# Changing a minibinder against Pseudomonas prophage PssSM-02

The starting design was a 70-residue minibinder, modelled against a helical surface of a protein from the Pseudomonas prophage PssSM-02.

Target sequence: MSAKPKASAYKQIADEAVFQLACGKEFASWMAALMTAIRDDHKHSDGRNSAGLAELGVYLADAHLADVERSVDDINGSLSSLGGAQ

Starting binder: QSFRGMLTFVVRIVKLNPDIDRDFAVSLMRSMRRRQVRRLRRAGVDEEAVEEEEEELEELEEEALAELDA

Co-folded model of the target and the binder:
């Protein structure tokens, strides 16, 4: 493998990492909105909608975790191939 | 489970909860579409097939936003 394809491989890894960090930022903002809505639901509506809000939060967290785990595995595998080619 | 199922669920939650606004729904739907498209490209799916899937997801998103506004 020439140095040019290796540099491109590192760029692809960095691009995926940056994408996942941006996804994490979005996820944090959604969780903040959902937790605020759950808190307010308990203050103003006797908690009647909190189960649905929590269910959405679980769905989003499960989806986000799966994406992060896949990306971590892919990135570690790519780094091993590039470094393990030693 | 399905992208349509997720959109339907989001619409229901937003309609029942006045403390969750439309911008939340738009952000979430757009992001989930972008994540799906990214996943396909990373897996090496042919660009023509990715574009077809992206168009289908955009149509589902438009339907969900229309339902939210109904």
């Amino acid at each position: 493998m020439s140095a040019k394809p290796k540099a491109s491989a590192y760029k692809q890894i960095a691009d995926e990492a940056v994408f996942q960090l941006a996804c994490g930022k979005e996820f944090a903002s959604w969780m903040a909105a959902l937790m605020t809505a759950i808190r307010d639901d308990h203050k103003h509506s006797d908690g009647r909608n909190s189960a649905g809000l929590a269910e959405l939060g679980v769905y989003l967290a499960d989806a986000h975790l799966a994406d992060v785990e896949r990306s971590v595995d892919d990135i570690n595998g790519s780094l091993s191939s590039l470094g393990g080619a030693q | 489970q399905s992208f349509r199922g997720m959109l339907t669920f989001v619409v229901r939650i937003v309609k029942l909860n006045p403390d969750i606004d439309r911008d939340f729904a738009v952000s979430l739907m757009r992001s989930m579409r972008r994540r799906q498209v990214r996943r396909l490209r990373r897996a090496g799916v042919d660009e023509e097939a990715v574009e077809e899937e992206e168009e289908e997801l955009e149509e589902l998103e438009e339907e969900a936003l229309a339902e939210l506004d109904a």

The binder's first helix laid Met6, Phe9 and Ile13 against target Gly52, Glu55, Leu56 and Tyr59, and the following loop touched target Ala37, Asn49 and Leu53. Its second helix gathered Phe24, Ser27, Leu28, Ser31 and Met32 around target Trp30. Farther along that helix, arginines 34, 35, 38, 39 and 42 met an acidic stretch formed by target Glu16, Glu26, Asp67 and Asp74.

All structures and outcomes here came from prediction, and no affinity was measured. Each mutant was built on and compared with the best design so far, called the reference.

## 1. Phe24→Leu and Ser31→Ala

Phe24→Leu with Ser31→Ala was worth a look, because it was predicted to impair binding severely. In the reference, Phe24 lay against target Trp30, Ala33, Leu34 and Leu56, while Ser31 hydrogen-bonded to target Glu26. The mutant could not be placed reliably. A smaller hydrophobic side chain and a missing hydroxyl were both plausible causes. The starting design remained the reference.

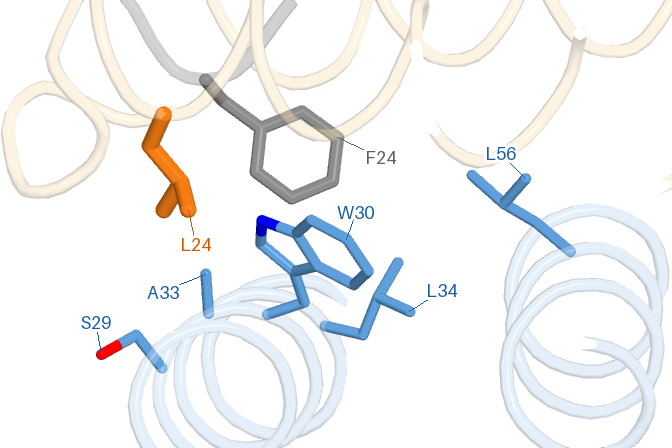
Phe24→Leu, with the old side chain in gray, the new one in orange, and target Trp30, Ala33, Leu34 and Leu56 in blue. Dashes in these pictures mark polar contacts in a single prediction; some don't hold up in repeat predictions, and the text doesn't count them.

## 2. Leu28→Lys and Arg35→Phe

Checked in silico, Leu28→Lys with Arg35→Phe looked like a major downgrade. Leu28 had touched target Trp30 and Leu60, and Arg35 had bonded to target Glu26 and the backbone of Cys23. No dependable arrangement emerged for the mutant. Lysine probably brought charge into a hydrophobic patch, while phenylalanine could make neither of arginine's polar bonds. Neither was kept.

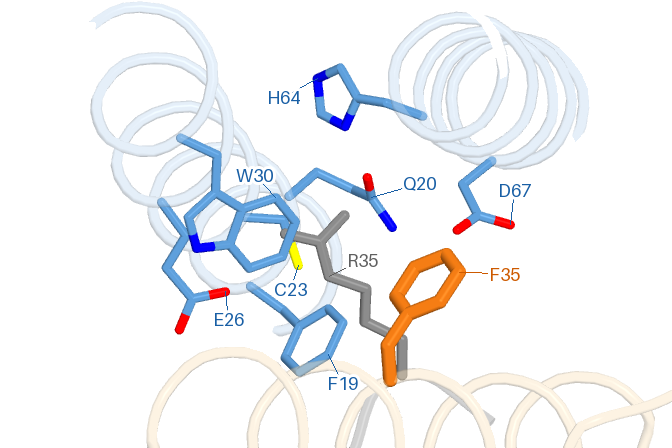
Arg35→Phe, overlaid on the earlier design's pose, near target Cys23, Glu26 and Trp30.

## 3. Arg39→Tyr and Arg42→Thr

When assessed, the mutant carrying Arg39→Tyr and Arg42→Thr was predicted to bind far less strongly than the reference. Tyr39 rested against target Arg70 and Thr42 hydrogen-bonded to target Glu16, but the arginines' salt bridges to target Asp67, Glu16 and Asp74 were gone. That loss apparently outweighed any relief of repulsion from target Arg70, and the reference stood.

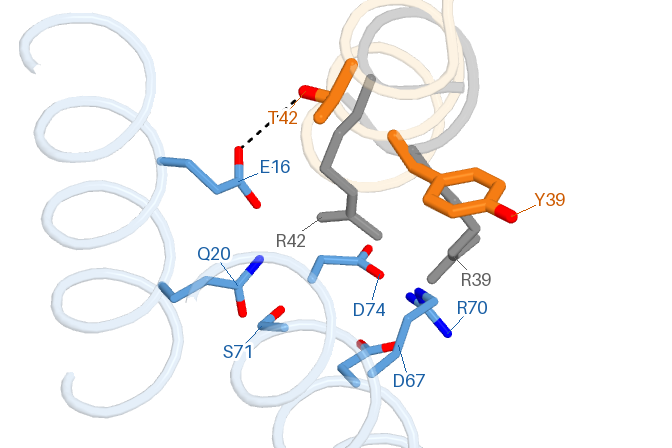
Arg39→Tyr and Arg42→Thr beside target Glu16, Asp67, Arg70 and Asp74.

## 4. Met6→Gly and Arg38→His

Once the binder acquired Met6→Gly and Arg38→His, the complex was predicted to be more stable. Gly6 gave up most of methionine's contact with target Tyr59, which binder Phe9 now reached. His38 stayed against target Phe19 and replaced a salt bridge to target Glu16 with a hydrogen bond. Other contacts disappeared, including a bond to the backbone of target Asp15, so the contacts did not readily explain the gain. Both changes entered the reference.

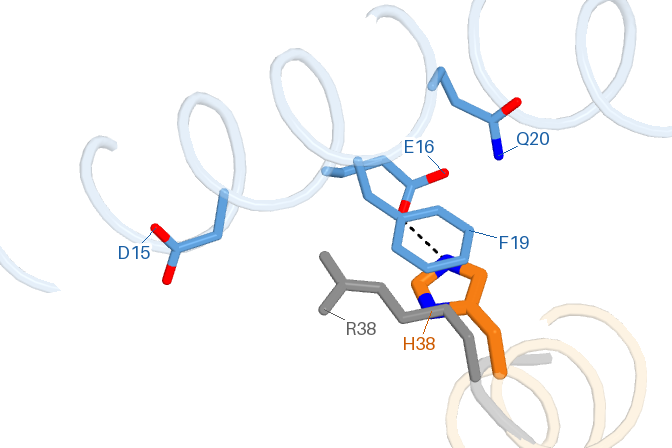
Arg38→His beside target Asp15, Glu16 and Phe19.

## 5. Leu28→Lys and Arg42→Ala

Leu28→Lys with Arg42→Ala, set against the reference, left the reference with a large advantage in predicted binding. Lys28 still touched target Trp30 but lost Leu60. Ala42 made no lasting contact where arginine had paired with target Glu16 and Asp74. Hydrophobic packing and charge pairing suffered together, so their costs could not be separated.

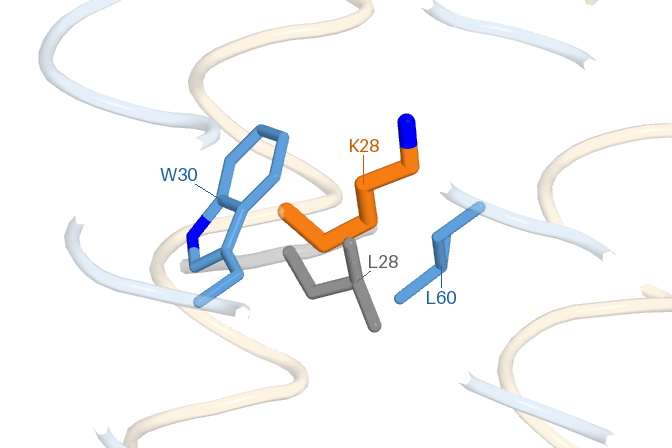
Leu28→Lys beside target Trp30 and Leu60.

## 6. Phe9→His and Arg42→Tyr

With Phe9→His and Arg42→Tyr in place, the binder was expected to bind less readily. His9 retained target Glu55 and Tyr59 but lost Leu56, consistent with a smaller, more polar ring. Tyr42 touched target Glu16 and hydrogen-bonded to Asp74, yet a neutral side chain could not replace the salt bridges. Both changes were dropped.

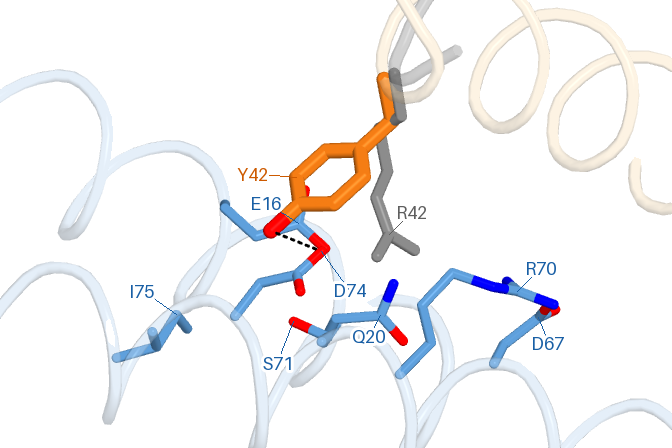
Arg42→Tyr among target Glu16, Arg70, Ser71 and Asp74.

## 7. Gln1→Arg and Leu28→Val

Gln1→Arg with Leu28→Val merited a look, because it improved predicted binding. Arg1 lay against target Tyr59 as glutamine had, and Val28 kept leucine's contacts with target Trp30 and Leu60. Nearby, binder Phe24 regained target Leu56, and binder Ser27 regained a hydrogen bond to target Trp30. The shorter valine may have let its neighbours settle, although neither change was tested alone. This mutant became the reference.

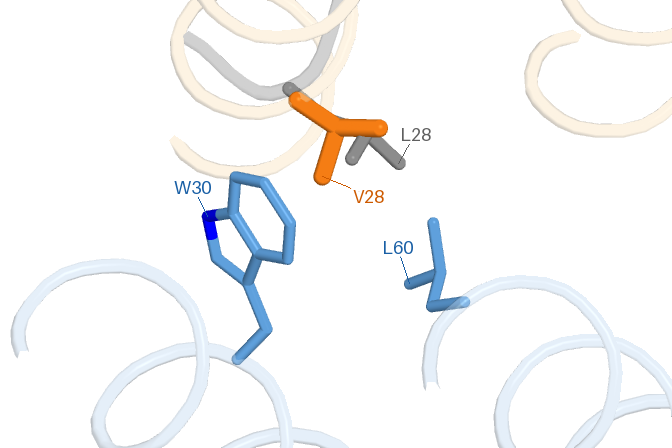
Leu28→Val beside target Trp30 and Leu60.

## 8. Gly6→Tyr and Phe24→Gln

In silico, Gly6→Tyr with Phe24→Gln looked like a steep downgrade. Tyr6 made fuller contact with target Tyr59, but Gln24 only grazed target Ser29, Trp30 and Ala33, losing Leu34 and Leu56. Binder Val28 also came away from target Leu60. A polar amide seemed a poor substitute for the ring in this hydrophobic patch, and the reference was retained.

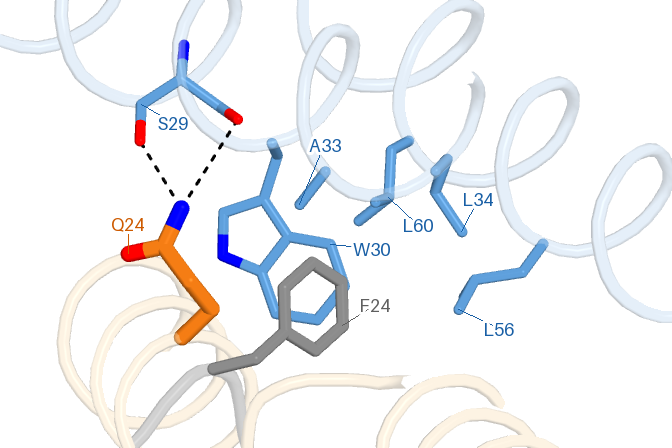
Phe24→Gln among target Ser29, Trp30, Ala33, Leu34 and Leu56.

## 9. Asp19→Leu and Phe24→Ala

Binding was assessed for Asp19→Leu with Phe24→Ala, and was computed to be weaker than the reference's. In the binder's loop, Leu19 kept target Ala37, added Asp41 and removed a negative charge near target Asp40. Ala24, however, held none of phenylalanine's contacts. The loop change may have softened that loss, but its effect was not isolated. Neither change was carried forward.

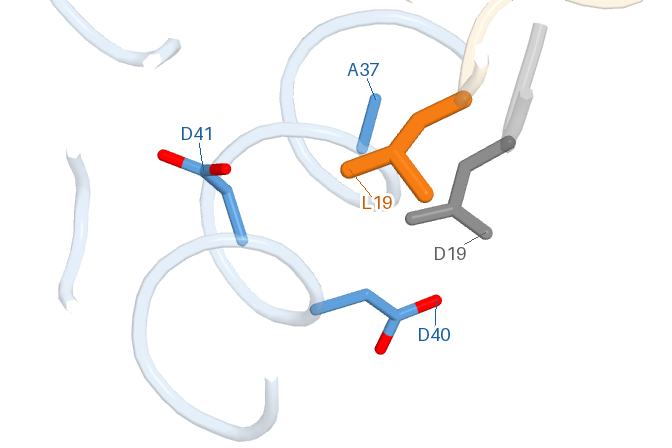
Asp19→Leu beside target Ala37, Asp40 and Asp41.

## 10. Arg34→Leu and Arg39→Glu

Given Arg34→Leu and Arg39→Glu, the modelled complex was less stable. Leu34 lost the salt bridge to target Glu26 and merely brushed Phe19. Glu39 paired with target Arg70 instead of Asp67. Binder Arg35 also switched partners, leaving target Glu26 and Trp30 for Asp67. The new pairs apparently did not make up for those lost, so the reference stayed.

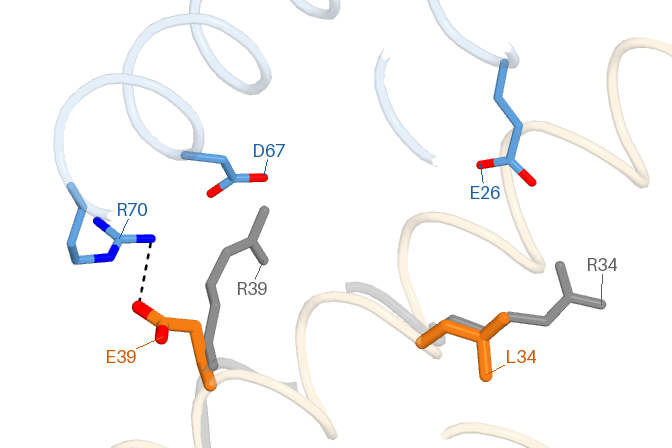
Arg34→Leu and Arg39→Glu with target Glu26, Asp67 and Arg70.

## 11. Phe9→Asn and Ser27→Val

For Phe9→Asn with Ser27→Val versus the reference, the predicted advantage went to the reference. Asn9 only skimmed target Glu55, Leu56 and Tyr59, which the phenyl ring had covered. Val27, lacking a hydroxyl, lost serine's hydrogen bond to target Trp30, and binder Phe24 slipped off target Leu56. Either change could have accounted for the decline.

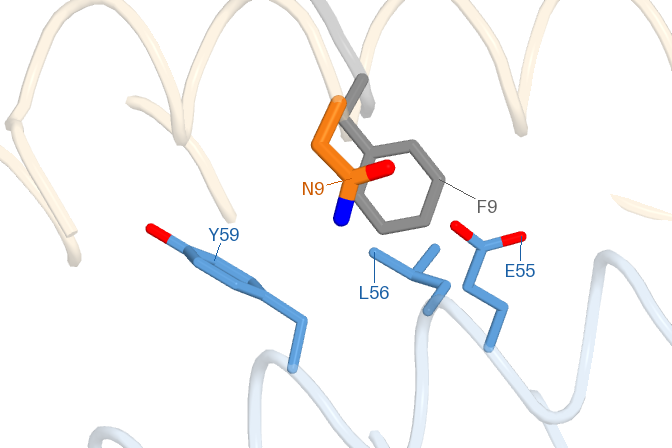
Phe9→Asn beside target Glu55, Leu56 and Tyr59.

## 12. Gly6→Tyr and Arg42→Glu

Carrying Gly6→Tyr and Arg42→Glu, the binder was predicted to engage the target less readily. Tyr6 gained contact with target Tyr59 while binder Arg1 lost it. Glu42 put a negative charge beside target Glu16, where arginine had formed a salt bridge. Repulsion there was a likely contributor, and the mutant was set aside.

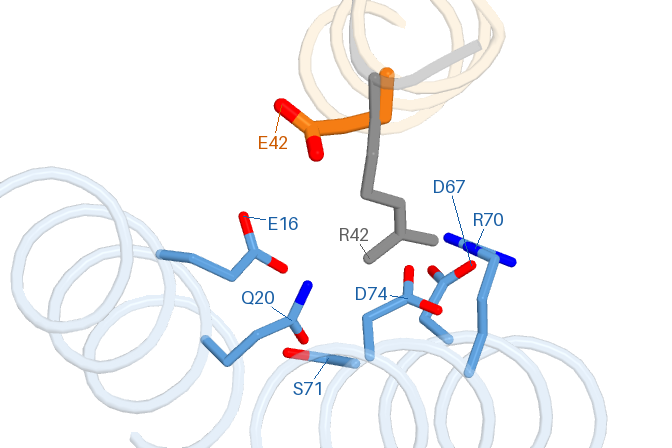
Arg42→Glu among target Glu16, Arg70 and Asp74.

## 13. Phe9→Leu and Val28→Ile

Phe9→Leu with Val28→Ile was worth a look, because it left predicted binding about where it was. Leu9 preserved the contacts with target Glu55, Leu56 and Tyr59, and Ile28 those with target Trp30 and Leu60. Elsewhere, binder Arg12 gained a salt bridge to target Glu55 while the binder's loop lost some packing. Both positions seemed to tolerate another hydrophobic residue, but with no clear gain the reference stood.

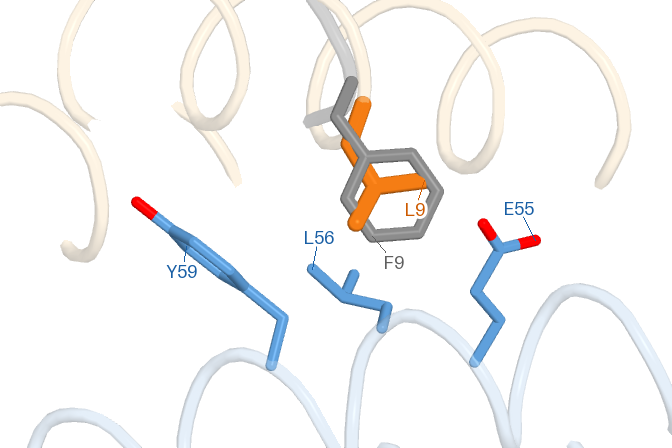
Phe9→Leu beside target Glu55, Leu56 and Tyr59.

## 14. Val28→Leu and Arg35→His

A computational check of Val28→Leu with Arg35→His suggested a large downgrade. The mutant had no trustworthy placement on the target. Leucine had been accommodated at position 28 in earlier references, which pointed to His35 as the likelier cause. Shorter and mostly neutral, histidine probably could not reproduce arginine's bonds to target Glu26, His64 and the Cys23 backbone. Neither change was kept.

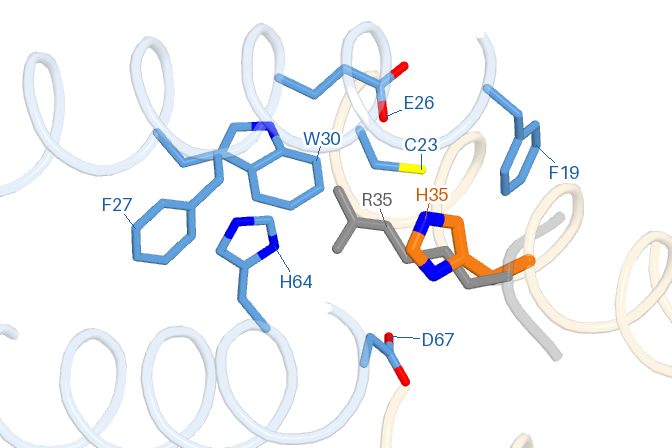
Arg35→His among target Cys23, Glu26, Trp30 and His64.

## 15. Ser27→Tyr and Val28→Ser

On assessment, the mutant with Ser27→Tyr and Val28→Ser was expected to bind much less strongly than the reference. Its position was too uncertain to read contacts from. Tyrosine may have crowded target Trp30, to which Ser27 had hydrogen-bonded, while Ser28 offered little hydrophobic surface for target Trp30 and Leu60. The reference was unchanged.

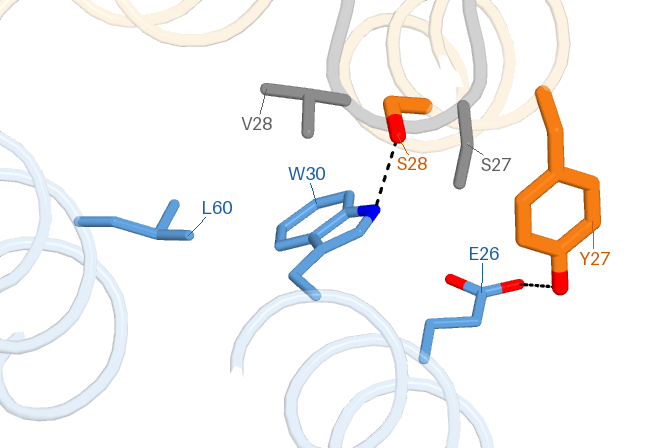
Ser27→Tyr and Val28→Ser with target Glu26, Trp30 and Leu60.

## 16. Asn17→Tyr and His38→Phe

After the binder acquired Asn17→Tyr and His38→Phe, the complex was computed to be less stable. Tyr17 kept target Asn49 and Leu53, adding Gly52 and a bond to the Asn49 backbone, but binder Ile13 and Asp19 lost packing. Phe38 lay against target Glu16 and Phe19 without histidine's hydrogen bond. Those losses may have outweighed the added aromatic contact, and both changes were discarded.

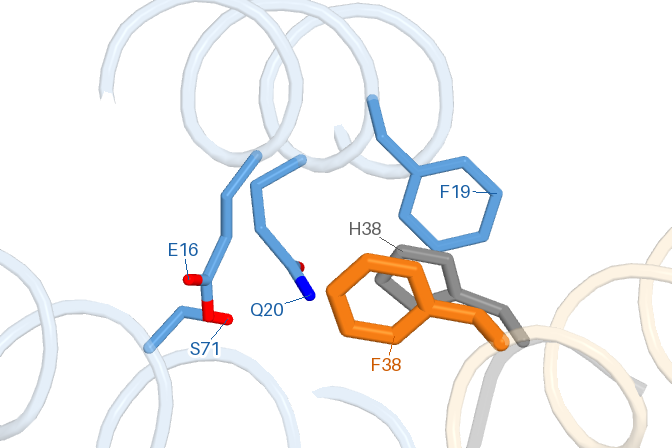
His38→Phe beside target Glu16, Phe19 and Gln20.

## The resulting design

The best design was mutant 7, which carried Gln1→Arg, Met6→Gly, Leu28→Val and Arg38→His. Its interface was modelled with confidence, and its predicted binding was far better than the starting design's.

Final binder: RSFRGGLTFVVRIVKLNPDIDRDFAVSVMRSMRRRQVHRLRRAGVDEEAVEEEEEELEELEEEALAELDA

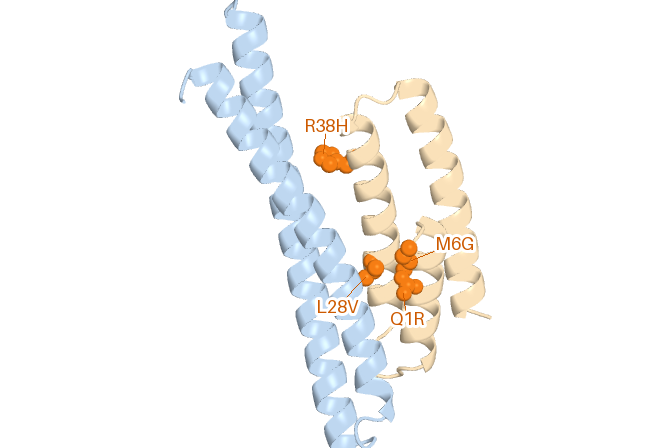
The whole final complex, with the target in pale blue, the binder in pale orange and the side chains that differ from the start as orange spheres.

## What the predictions favored

Because changes came in pairs, preferences at single positions remained inferences. Around target Trp30, the predictions favored a binder with a phenyl ring at position 24, an aliphatic residue such as valine or isoleucine at 28, and small hydrogen-bonding serines at 27 and 31. Against target Leu56 and Tyr59, they favored phenylalanine or leucine at binder position 9. Glycine at 6 and arginine at 1 each accompanied a gain.

Along the target's acidic stretch, they favored binder arginines at 34 and 35 for target Glu26, at 39 for Asp67 and at 42 for Glu16. Binder position 38 accepted histidine, which kept a hydrogen bond to target Glu16.

The predictions argued against shrinking binder Phe24, putting polar or charged side chains at 9 or 28, enlarging Ser27, or replacing the arginines at 35 and 42. Extra aromatic contact did not by itself ensure a gain: the favored designs kept both the hydrophobic packing around target Trp30 and the charge pairing beside it.